A binder for this site on a thioesterase family protein from Vagococcus faced a mixed chemical problem: covering exposed hydrophobic side chains while accommodating the charged and polar groups among them. The starting binder was a nanobody. All structures and binding outcomes here came from computation, and none was measured.

Target: MTYLEKDYLVEPQFSAQAMGSGELAVLATPAIVAFAENTCQKIAQEFLTSQETTVGVFLDVKHLRASAIGGYVKVKARLIERTDTILTYDFEVFENETCLAKGTHRRAIVEIERFMSKLIE

Starting nanobody: QVQLQESGGGLVQAGGSLRLSCAASGRIDSNDIMGWFRKAPGKEREFVAAIWIMFGDIYYADSVKGRFAFSRDNAKNTVYLQMNSLKPEDTAVYYCVAIEVISGNLLGGKRKVYWGQGTQVTVSS

Residues are numbered sequentially along each chain, not by an antibody convention. Every edit was to the binder, and each candidate was built from and compared with the current lead, initially the starting nanobody.

## Candidate 1: I99L and L106I

In CDR3, I99 and L106 both rested against target L119. Changing them to I99L and L106I was predicted to weaken binding, and both edits were dropped. The model could not place the candidate reliably. Since leucine and isoleucine differ only in branching, shape may have mattered at either position.

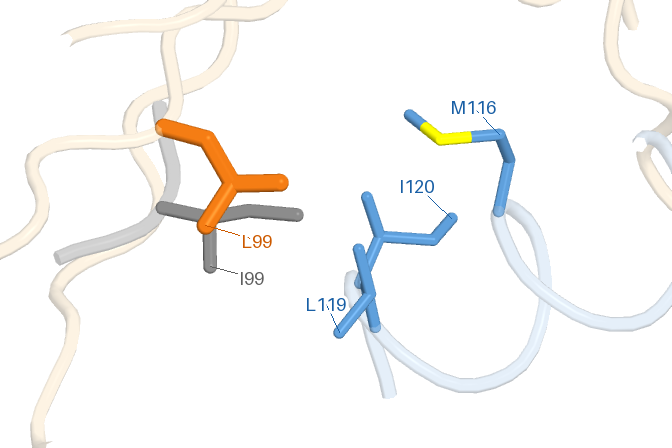
I99L near target M116, L119 and I120, with the old side chain gray, the new one orange and target residues blue. In every panel, a dashed line is a polar contact in that particular model; some don't hold up in repeat predictions, and the text doesn't count them.

## Candidate 2: N105M

N105, in CDR3, only grazed target G56. N105M left predicted binding about the same and was not kept. Methionine lay against target G56, F58 and L59, but binder W52, L106 and L107 lost contact with target M116, L119 and V57, respectively. Gains and losses may have cancelled.

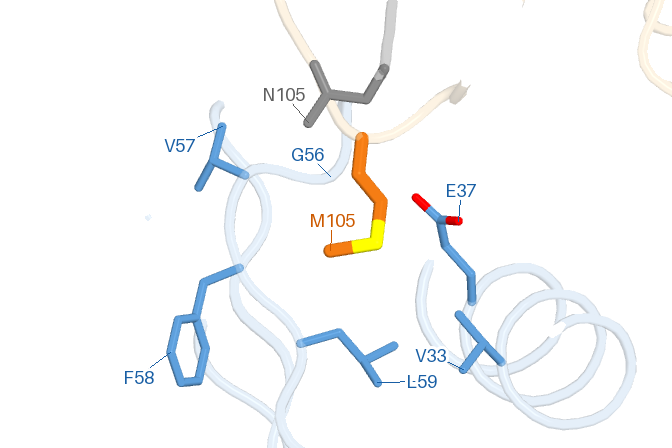
N105M near target G56, V57, F58 and L59, with the old binder laid onto the new pose.

## Candidate 3: F55Y and Y59E

In CDR2, F55 nestled among target Y8, A34, F35 and N38, while Y59 hydrogen-bonded to target T53 and touched T53 and I112. F55Y with Y59E was computed to be unfavorable and was discarded. Binder Y55 bonded to target E37 but left Y8 and F35, while binder E59 kept the hydrogen bond and the I112 contact. Lost aromatic packing was a plausible cost, though neither edit was isolated.

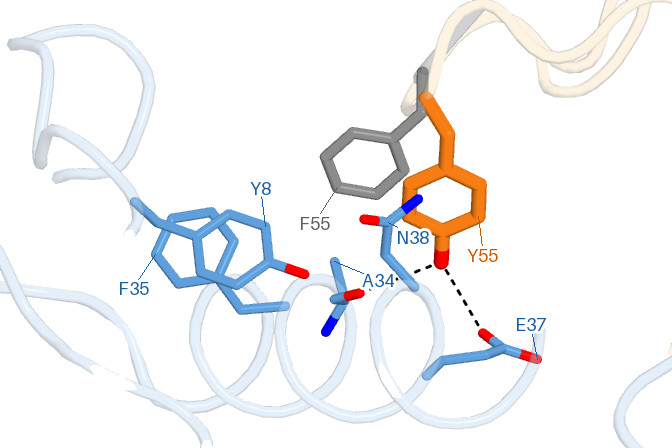
F55Y near target Y8, A34, F35, E37 and N38.

## Candidate 4: D57Y

D57, in CDR2, formed a salt bridge with target K42. D57Y was predicted to impair binding severely, so aspartate stayed. No dependable pose emerged, but a bulky, neutral ring probably could not replace a small carboxylate paired with lysine.

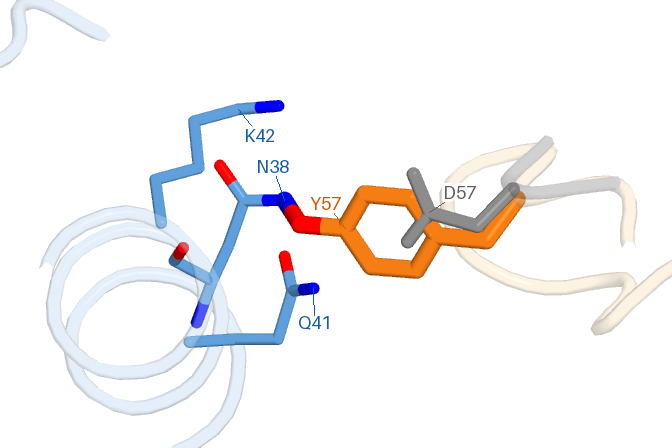
D57Y near target N38, Q41 and K42.

## Candidate 5: M54R and D57I

M54, in CDR2, touched target A34, near the salt bridge made by binder D57. With M54R and D57I, the candidate was less likely to bind, by the model, and was set aside. Its placement was uncertain. Removing the carboxylate again may have hurt, although arginine's share was unknown.

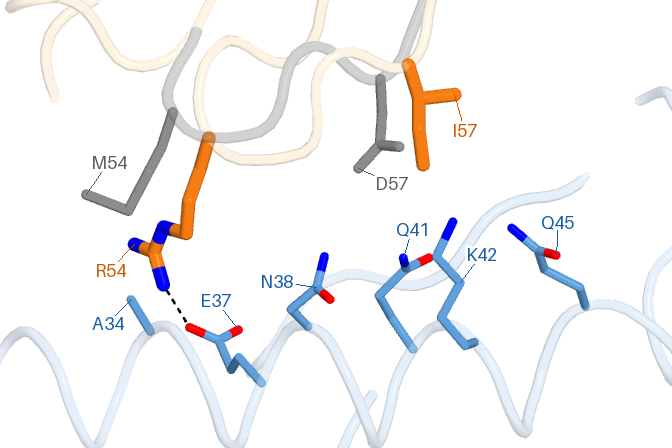
M54R and D57I near target A34, N38, Q41 and K42.

## Candidate 6: F55H and V113F

Binder F55 met target Y8, A34, F35 and N38, and V113 in CDR3 met target I120. Together, F55H and V113F were expected to hurt binding, and the lead stood. Without a reliable pose, either histidine's polarity or phenylalanine's bulk could have been responsible.

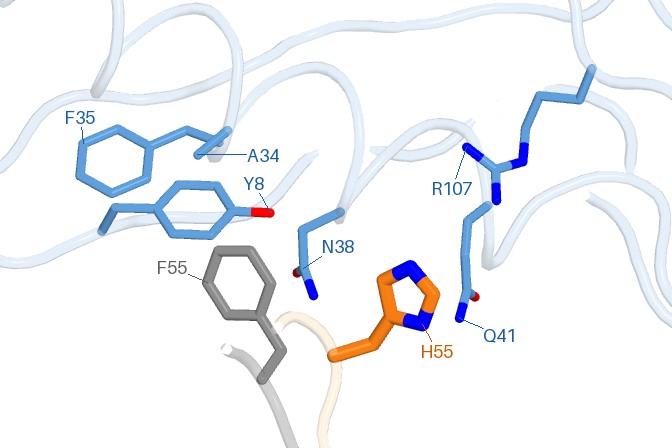
F55H near target Y8, A34, F35 and N38.

## Candidate 7: A50P, V97M and R111M

A50 in CDR2 and V97 in CDR3 brushed target M116 and I120, respectively. R111 in CDR3 hydrogen-bonded to the backbone of target K118 and L119 and leaned on L119. A50P, V97M and R111M were computed to be strongly unfavorable and were rejected. The model settled on no clear pose. Methionine cannot supply arginine's side-chain hydrogen bonds, but proline might also have strained the binder's fold.

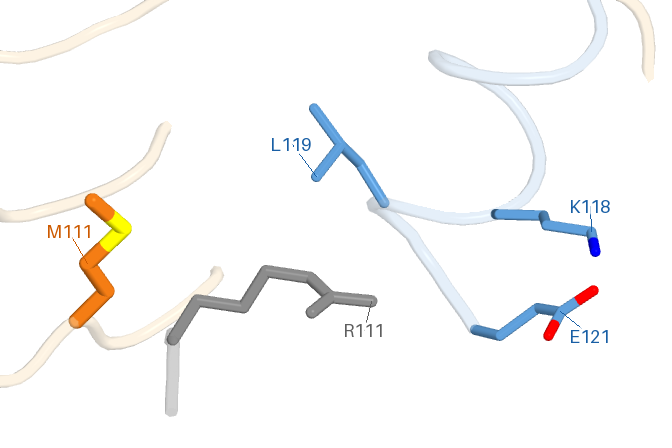
R111M near target K118, L119 and E121, with the variant laid onto the earlier design's pose.

## Candidate 8: F55L, Y59R and R111Y

Binder F55 lay by target Y8 and F35, Y59 bonded to target T53, and R111 held the target backbone at K118 and L119. The combination F55L, Y59R and R111Y was predicted to weaken binding and went no further. With several anchors changed and no trustworthy pose, the cause remained open.

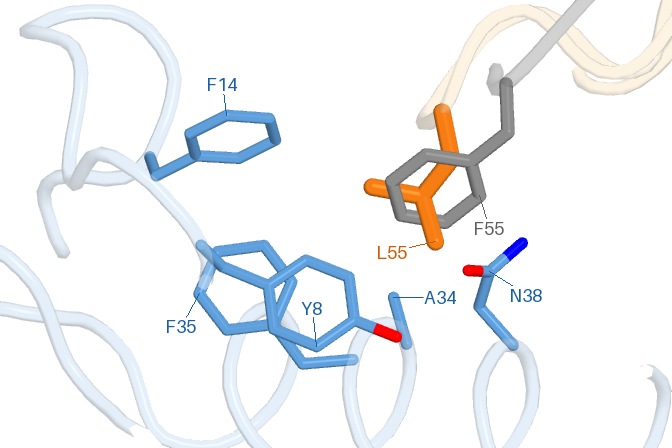
F55L near target Y8, A34, F35 and N38.

## Candidate 9: I33F, L107Y and V113F

I33 in CDR1 skimmed target M116 and L119. In CDR3, L107 contacted target V55, V57 and F115, and V113 contacted target I120. I33F, L107Y and V113F made binding much less likely, by the model, and were abandoned. The pose was unresolved, but the larger rings may have crowded the interface.

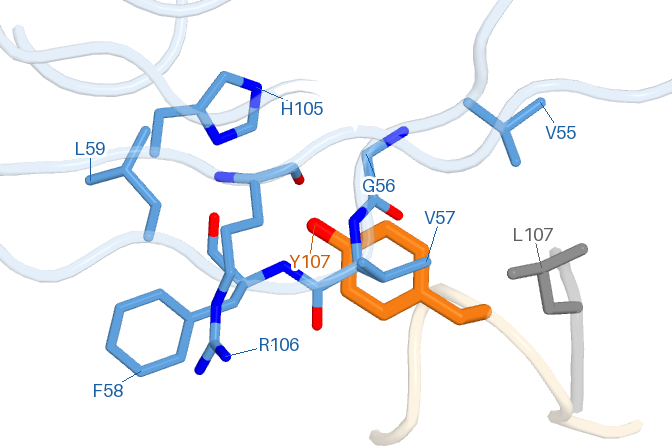
L107Y near target V55, G56 and V57, with the variant laid onto the earlier design's pose.

## Candidate 10: L106M

Binder L106 rested on target L119. L106M was computed to be roughly neutral, so leucine remained. Methionine touched target V55 and F115 instead, apparently trading one hydrophobic contact surface for another.

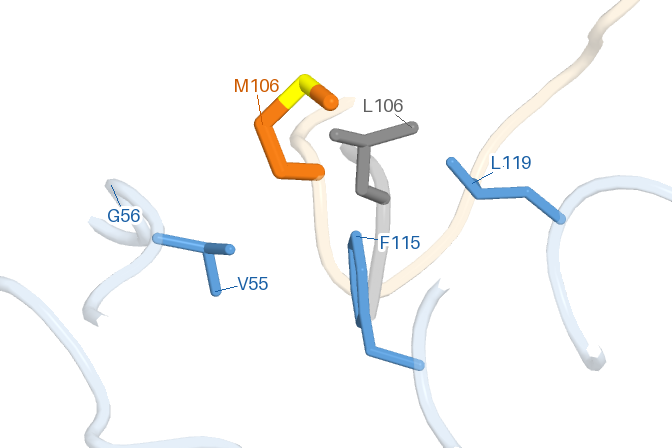
L106M near target V55, G56, F115 and L119.

## Candidate 11: S30I and Y59I

S30, in CDR1, had no steady target partner, while binder Y59 engaged target T53 and I112. S30I with Y59I was predicted to improve binding, and this candidate became the current lead. Binder I30 reached target Q13 and F14, and I59 met target M116 without the old hydrogen bond. In the framework, D62 gained a hydrogen bond to target S50, while F47 left target E113. Added hydrophobic burial was a likely benefit, though neither edit could be credited alone.

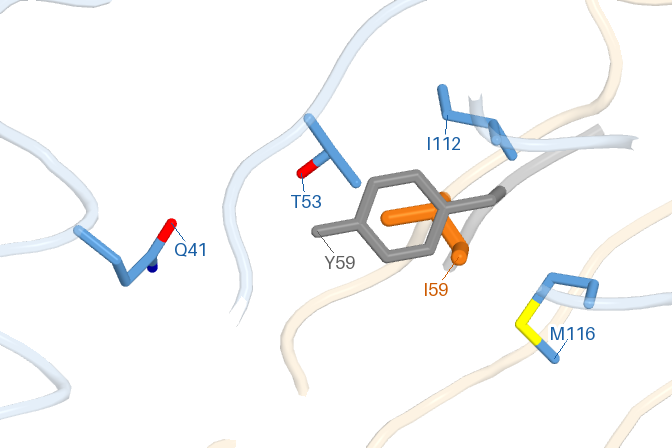
Y59I near target Q41, T53, I112 and M116.

## Candidate 12: L107Y

Binder L107 still touched target V55, V57 and F115. L107Y made little difference to predicted binding and was not adopted. Tyrosine kept the valine contacts but lost F115. This tolerance suggested that I33F or V113F had contributed to candidate 9's result, although the lead had since changed.

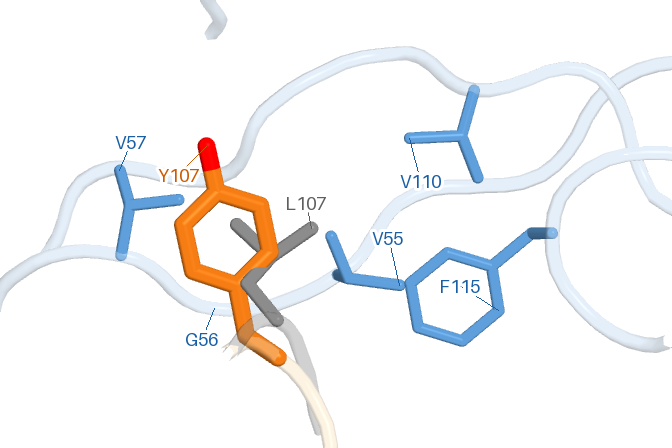
L107Y near target V55, V57 and F115.

## Candidate 13: N105M

In the current lead, binder N105 hydrogen-bonded to the backbone of target G56. N105M was now predicted to strengthen binding and was carried forward. Methionine settled against target V57, which binder L107 relinquished. The contacts did not clearly explain the difference from candidate 2, but the edit's value seemed to depend on its background.

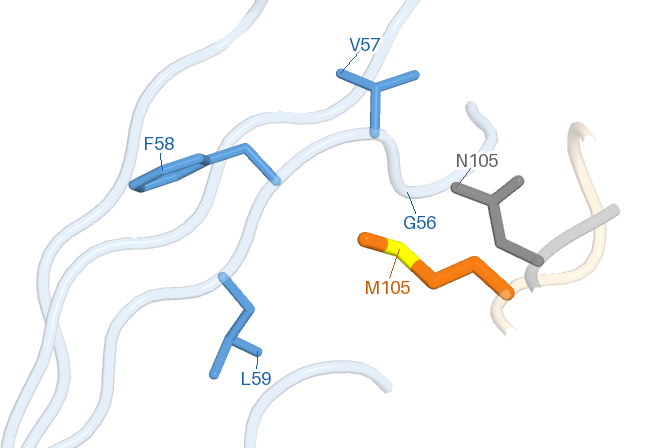
N105M near target G56, V57, F58 and L59.

## Candidate 14: W52F, E100R and I102A

W52, in CDR2, touched target M116, whereas E100 and I102 in CDR3 made no lasting target contact. W52F, E100R and I102A were together computed to be favorable, and all entered the current lead. None of the new side chains steadily touched the target, while binder I59 favored target M116 over I112. These contacts left the gain unexplained.

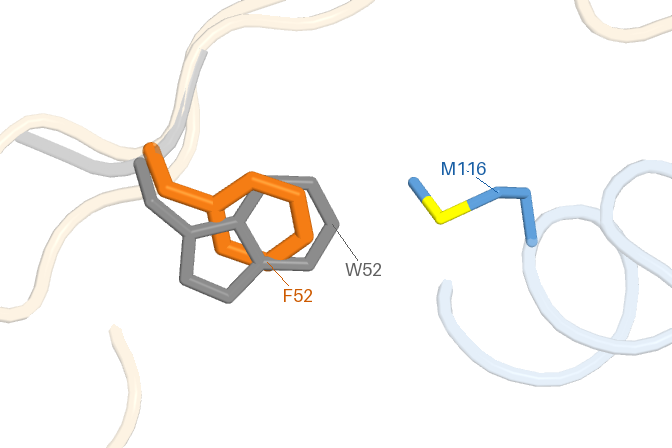
W52F near target M116.

## Candidate 15: F55H, L106D and R111T

Binder F55 retained its site by target Y8 and F35, L106 now lay on target F115, and R111 bonded to the target backbone at K118 and L119. F55H, L106D and R111T were expected to hurt binding greatly and were not retained. Histidine kept only target N38, aspartate found no stable partner, and threonine merely brushed target L119. Binder L107 also lost target F115. The combined loss of packing and hydrogen bonds probably explained the decline.

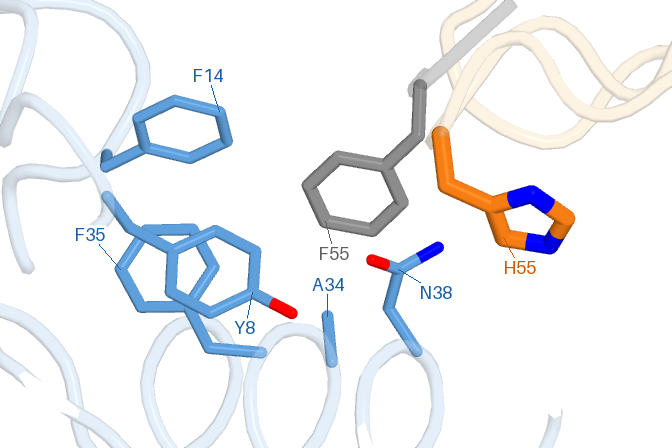
F55H near target Y8, F14, A34, F35 and N38.

## What the predictions favored

The best design was candidate 14, carrying S30I, W52F, Y59I, E100R, I102A and N105M. Its interface was modelled with confidence, and it was predicted to bind far better than the starting nanobody.

Final nanobody: QVQLQESGGGLVQAGGSLRLSCAASGRIDINDIMGWFRKAPGKEREFVAAIFIMFGDIIYADSVKGRFAFSRDNAKNTVYLQMNSLKPEDTAVYYCVAIRVASGMLLGGKRKVYWGQGTQVTVSS

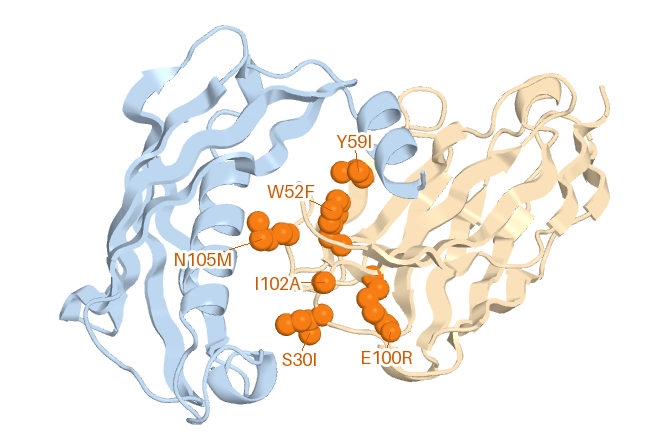
The final complex, with the target pale blue, the binder pale orange and side chains that differ from the start as orange spheres.

The predictions favored broad hydrophobic coverage of the target helix bearing F115, M116, L119 and I120. Binder F37, F47, I59, I99, L106, L107, V113 and W115 supplied it, with methionine tolerated at 106 and tyrosine at 107. On a second patch, binder F55 met target Y8, A34 and F35, while I30 and M54 covered target F14. Methionine at binder position 105 was favored only in the later background and made no steady contact in the final model.

The clearest polar preference was for aspartate at binder position 57, pairing with target K42 and hydrogen-bonding to N38 and Q41. Binder R111 secured the target backbone at K118 and L119, and D62 and K65 bonded to target S50.

The predictions argued most directly against replacing binder D57 with a bulky, neutral residue. They also discouraged replacing F55 or R111, enlarging V113 or putting a charge at 106, although those edits were only tested alongside others.